# Designing a nanobody against the endodeoxyribonuclease RusA

The target is crossover junction endodeoxyribonuclease RusA from Gammaproteobacteria: MYRLVLPFPPSNNTYYRHVDNKVVLSKKGRLYKADVAKVLESYGYARLMIDKPVICRLELYRPDKKKKWDSDNYFKGVYDSLSHAGFWVDDHLVVESQARKMEPDGLGRVVVNVDYDMGNTF

The starting nanobody, numbered sequentially along its chain, is: QVQLVESGGGLVQAGGSLRLSCAASGSTSNIEIMGWYRQAPGKQRELVAVIILRVIGLYADSVEGRSTISSDNAKNTVYLQLSSLKPEDTAVYYCNAKVPKSPRSSEEYNYWGQGTQVTVSS

All structures and binding changes described here are computed predictions, not experimental observations.

## Round 1

What happens when the binder takes Ile52Tyr in CDR2 and Lys98Arg in CDR3? The pair is predicted to impair binding. In the parent, Ile52 rests on the target's Val5 and Pro7, and Lys98 on Leu107. The variant cannot be placed reliably, so contacts cannot explain the loss. The starting design remains the parent.

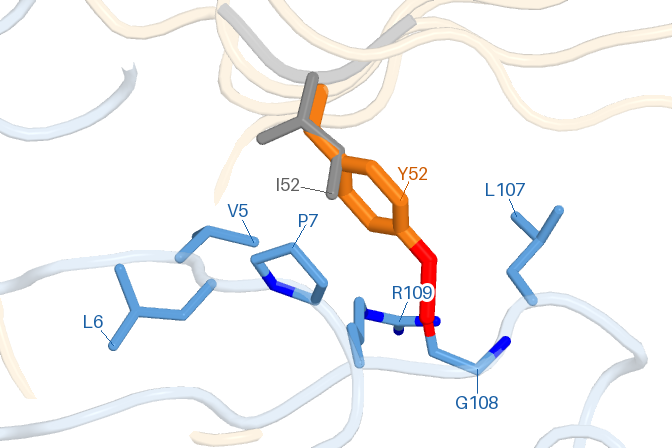
Ile52Tyr near target Val5, Pro7 and Leu107, with the old side chain gray, the new one orange and target residues blue. Throughout, dashed lines are the polar contacts of just the one model drawn; the text goes by what most predictions agree on, which may be fewer bonds.

## Round 2

How does the CDR2 edit Leu53Gly fare? It is predicted to bind far better and becomes the parent. Leucine lay against Tyr43 on a target helix, whereas glycine hydrogen-bonds through its backbone to neighboring Ser42. Binder Ile33 also reaches target Arg109, and Ile52 reaches Leu6. Removing the side chain probably lets the loop settle more comfortably against the helix.

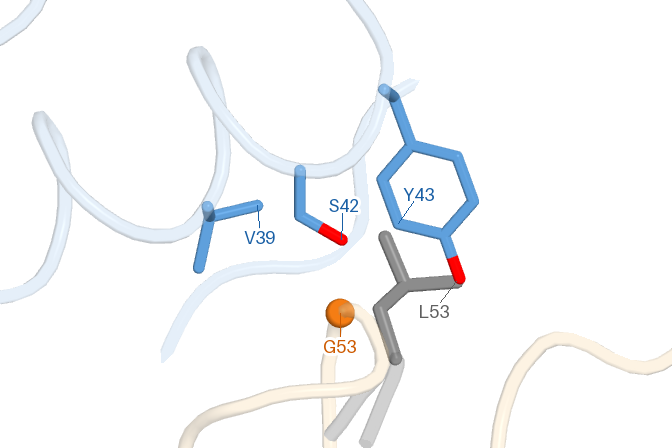
Leu53Gly beside target Val39, Ser42 and Tyr43.

## Round 3

What does Ile52Met do? It is predicted to be harmless but no improvement, so the parent stays. Flexible methionine keeps isoleucine's contacts with target Val5 and Leu6 and extends to Pro7 and Arg109. Touching more residues does not necessarily pay.

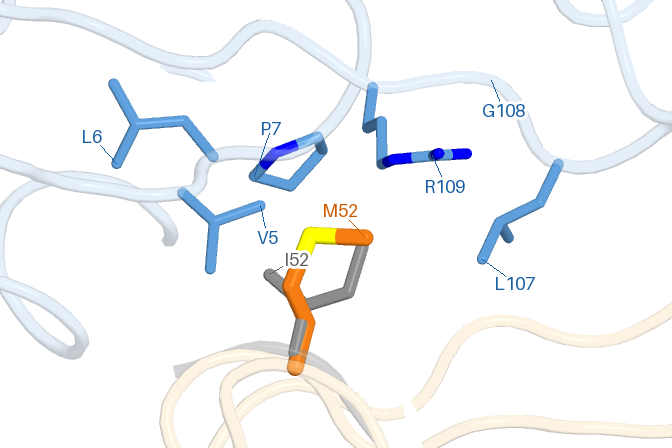
Ile52Met among target Val5, Leu6, Pro7 and Arg109.

## Round 4

What comes of pairing Gly53Ile with Pro103Leu in CDR3? The calculation disfavors the pair, and it is dropped. Ile53 keeps the backbone bond to target Ser42 and adds contact with Tyr43, but binder Ile52 loses Leu6 and Val55 loses Val39. Position 103 shifts from target Met1 to Arg3. Renewed bulk at 53 may displace CDR2, though either edit could be responsible.

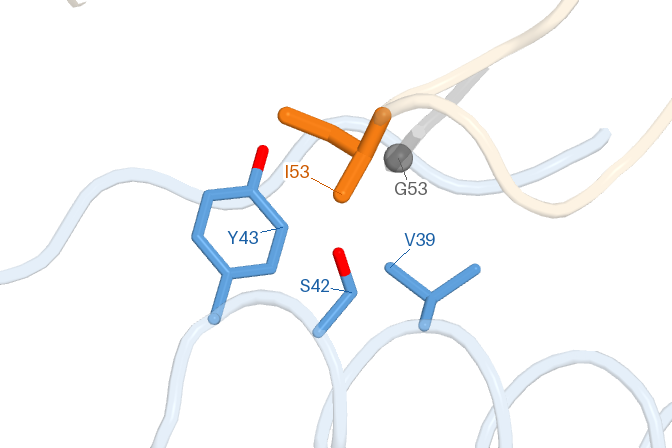
Gly53Ile beside target Val39, Ser42 and Tyr43.

## Round 5

How do Glu32Gln in CDR1 and Arg104His in CDR3 affect the design? Together they are predicted to be harmful, and neither is kept. The binder's salt bridges from Glu32 to target Arg3 and from Arg104 to Asp115 both become hydrogen bonds. Binder Glu108 gains a bridge to Arg3, but that apparently does not make up for the lost charge pairing.

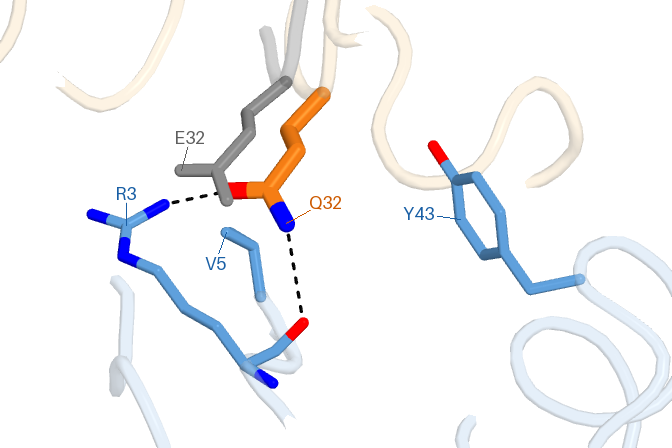
Glu32Gln near target Arg3, Val5 and Tyr43.

## Round 6

And Pro103Gly? Predicted binding is essentially unchanged, so proline stays. Its ring leaned on target Met1, while glycine only grazes Met1, Arg3 and Asn113. Neither that packing nor proline's rigidity seems to matter much.

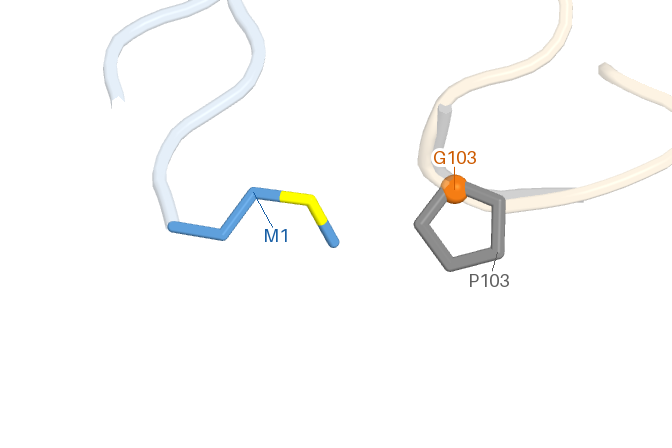
Pro103Gly next to target Met1.

## Round 7

What is the effect of Glu32Tyr? The variant is predicted to bind far worse and is discarded. Tyrosine still meets Val5 on the target strand, but loses glutamate's packing and salt bridge with Arg3. Binder Pro100 leaves Arg3 too. This single edit suggests that the arginine needs an acidic partner here, though the ring's bulk may add to the cost.

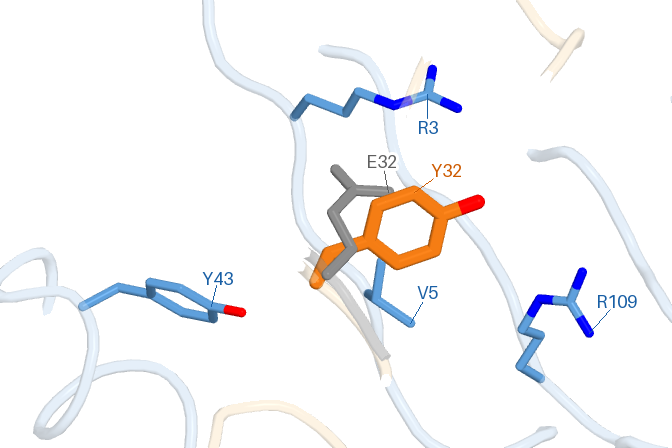
Glu32Tyr with target Arg3, Val5, Tyr43 and Arg109.

## Round 8

How does CDR2 respond to Ile56Thr? The edit is disfavored by the calculation, leaving the parent in place. Isoleucine spans Asp35, Lys38 and Val39 on the target helix, while threonine holds only Val39. Binder Val55 loses Lys38 and Val39, and Ile52 loses Leu6, although Leu58 gains Pro7 and Lys98 pairs with Asp105. A polar hydroxyl probably suits this patch poorly, since even charged target residues offer nonpolar carbons for packing.

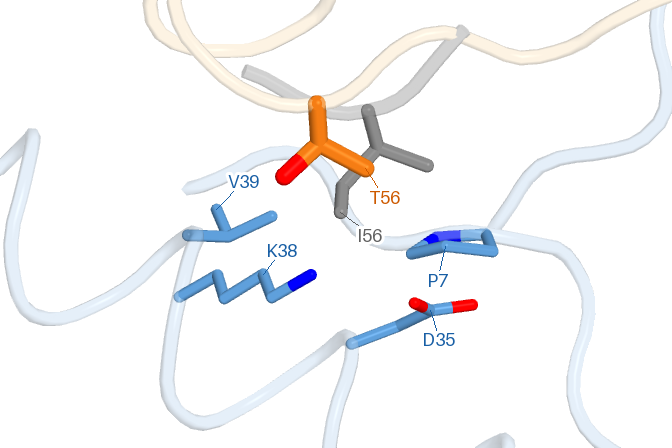
Ile56Thr facing target Pro7, Asp35, Lys38 and Val39.

## Round 9

What about Val55Phe, one position earlier? It is predicted to impair binding and is not kept. Valine touches target Lys38, Val39 and Ser42, but phenylalanine touches only Lys38, which binder Ile56 now loses. Despite a new contact between framework Leu47 and target Leu107, the ring seems too large to sit well along the helix.

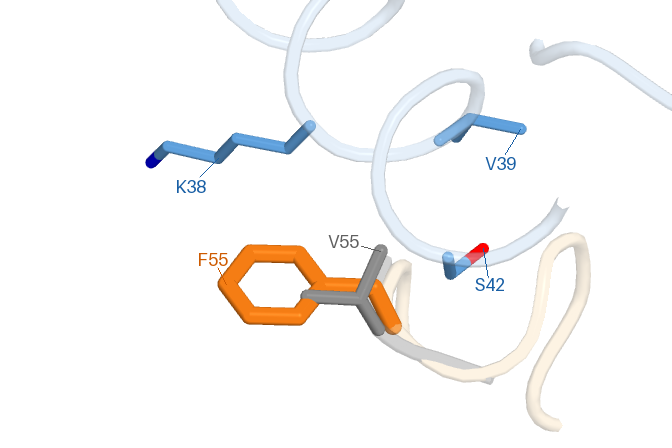
Val55Phe against target Lys38, Val39 and Ser42.

## Round 10

What do Ile52Tyr and Ile56Val do together? They are predicted to be helpful, and both enter the new parent. Tyr52 trades target Val5 for Pro7, keeps Leu6 and hydrogen-bonds to the backbone of Gly108. Val56 preserves isoleucine's helix contacts. Binder Lys98 gains a salt bridge to Asp105 and replaces Ile33 against the like-charged Arg109.

Tyrosine's new bond is a plausible source of the gain, but neither edit is isolated. Round 1 included the same tyrosine, so its effect evidently depends on the accompanying residues.

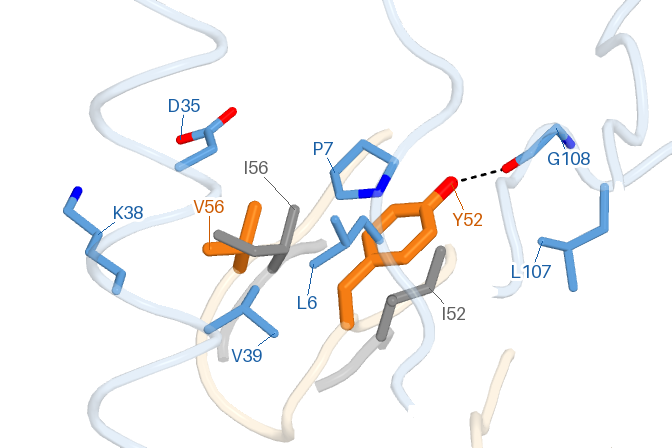
Ile52Tyr and Ile56Val with target Leu6, Pro7, Asp35, Lys38, Val39 and Gly108.

## Round 11

Where do Val55Ile and Lys98Arg lead? The calculation finds little difference, and the parent stands. Ile55 contacts only target Lys38, giving up Val39 and Ser42. Arg98 keeps the Asp105 bridge and Leu107 contact but stops packing against Arg109. Both edits preserve side-chain character, which may be why the pair is tolerated.

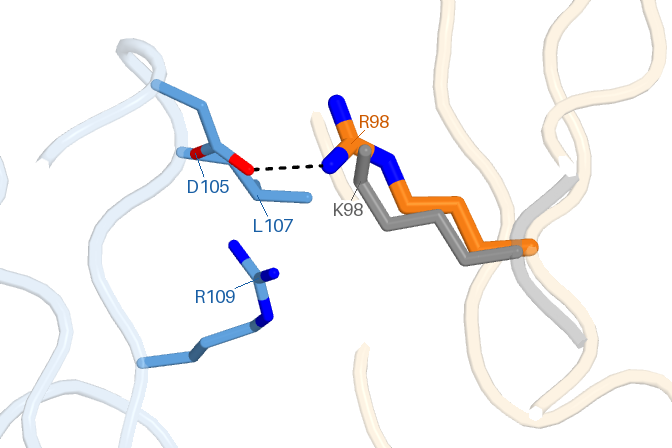
Lys98Arg near target Asp105, Leu107 and Arg109.

## Round 12

How does Val56Tyr turn out? It is predicted to be very harmful, so valine stays. Tyrosine keeps target Asp35 and reaches Pro7 but abandons Lys38 and Val39. Binder Val55 loses Ser42, and Lys98 loses its Asp105 bridge, though Ile33 and Pro103 gain contacts. The ring likely shifts the binder because it cannot fit valine's space.

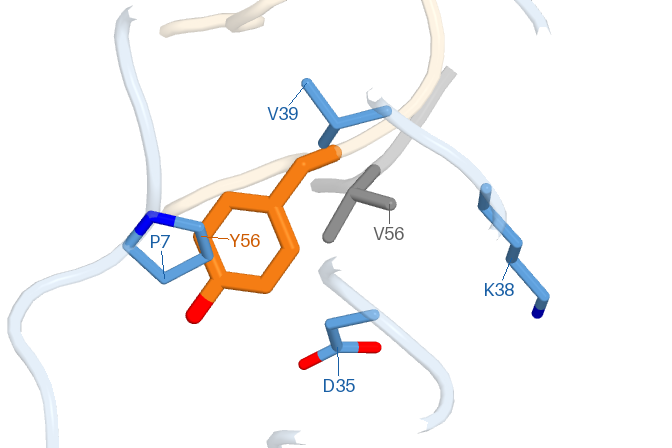
Val56Tyr among target Pro7, Asp35, Lys38 and Val39.

## Round 13

What follows from Gly53Ser with Ser106Gly in CDR3? The calculation strongly disfavors the combination, which is set aside. Ser53 retains the backbone bond to target Ser42 and both packs against and hydrogen-bonds to Tyr43, while binder Val56 loses Lys38. Gly106 swaps serine's hydrogen bond to Glu59 for a backbone bond to Tyr61. Even a small side chain at 53 may crowd the helix, but a looser CDR3 could also contribute.

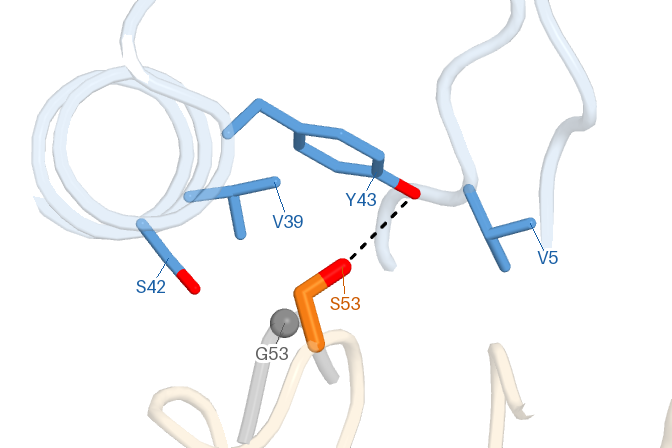
Gly53Ser near target Val39, Ser42 and Tyr43.

## Round 14

What does Arg104Ser change? Predicted binding hardly moves, and the edit is not adopted. Arginine bridges to target Asp115 but also lies near positively charged Arg57, whereas serine makes no lasting contact. Attraction and repulsion may roughly cancel. This hints that Glu32Gln was the costlier edit in round 5.

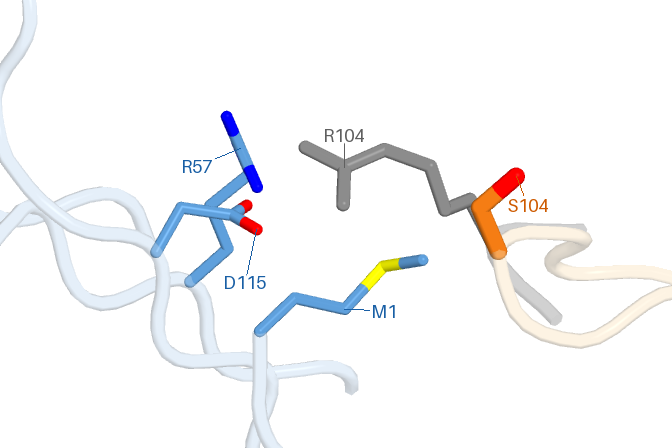
Arg104Ser near target Met1, Arg57 and Asp115.

## Round 15

How does Ser106Ile compare with the parent? It is predicted to be neutral, so serine remains. The hydrogen bond to target Glu59 gives way to packing against Glu59, Arg100 and Met102. That bond appears replaceable, which points tentatively to position 53 for the loss in round 13.

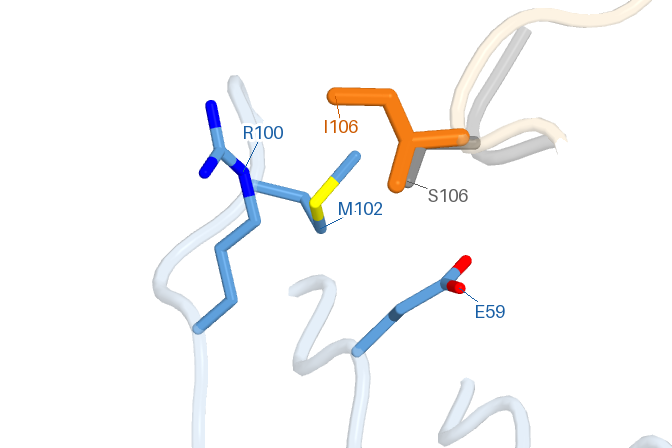
Ser106Ile beside target Glu59, Arg100 and Met102.

## Round 16

What results from Glu32Trp plus Ser106Glu? The pair is predicted to bind much worse and is rejected. With no reliable bound structure, the cause is uncertain. Tryptophan cannot form glutamate's salt bridge to target Arg3, and Glu106 could repel Glu59, serine's former partner.

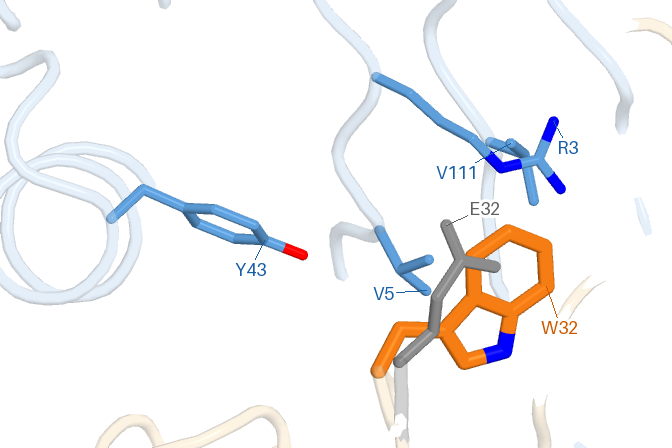
Glu32Trp, laid onto the parent's pose, near target Arg3, Val5, Tyr43 and Val111.

## Round 17

What happens with Val50Leu and Val56Gly in CDR2? They are predicted to impair binding severely, and the parent is retained. In the parent, Val50 sits on target Leu107 and Val56 on the helix. The variant's placement is too uncertain to interpret, though glycine would remove side-chain packing and leucine might crowd Leu107.

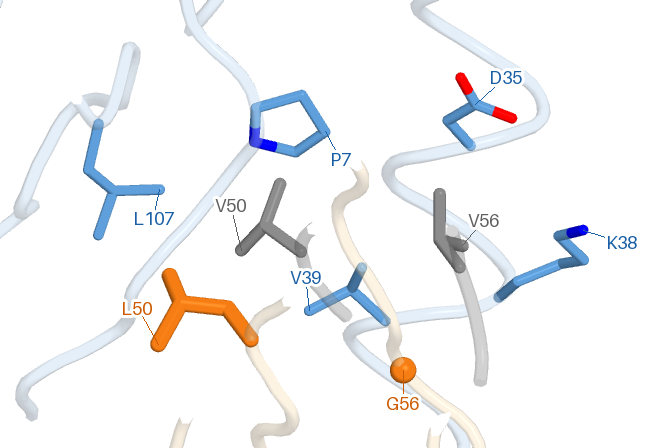
Val56Gly and Val50Leu with target Pro7, Asp35, Lys38, Val39 and Leu107.

## The resulting design and what the target favors

The best design comes from round 10 and carries Ile52Tyr, Leu53Gly and Ile56Val. It has a confidently modelled interface and is predicted to bind far better than the start.

Its sequence is: QVQLVESGGGLVQAGGSLRLSCAASGSTSNIEIMGWYRQAPGKQRELVAVIYGRVVGLYADSVEGRSTISSDNAKNTVYLQLSSLKPEDTAVYYCNAKVPKSPRSSEEYNYWGQGTQVTVSS

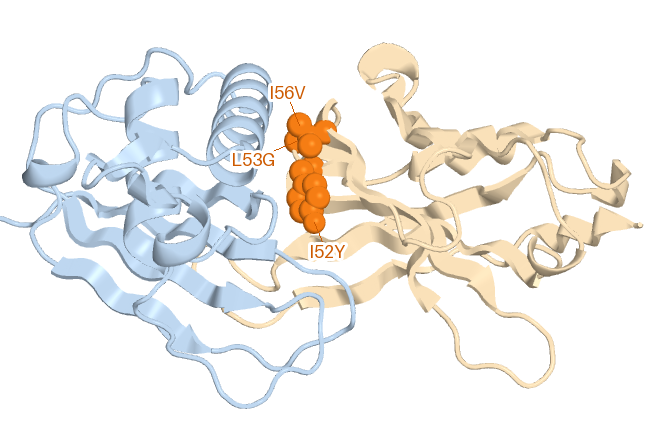
The final complex, with the target pale blue, the binder pale orange and side chains that differ from the start as orange spheres.

Along the target helix, the predictions favor a compact CDR2: glycine at binder position 53, with its backbone bonded to Ser42, and branched aliphatic residues at 55 and 56 against Lys38 and Val39. Position 52 has room for more, and tyrosine there, alongside Val56, reaches Leu6, Pro7 and the Gly108 backbone.

The predictions also favor glutamate at binder position 32, paired with target Arg3. Binder Ile33, Val50 and Lys98 gather around target Leu107, and either lysine or arginine at 98 can pair with Asp105. Binder positions 103, 104 and 106 tolerate the single edits tried, without gain.

The changes to avoid, by these calculations, are aromatic rings at 32, 55 or 56, threonine at 56, and probably any side chain at 53 or loss of the negative charge at 32.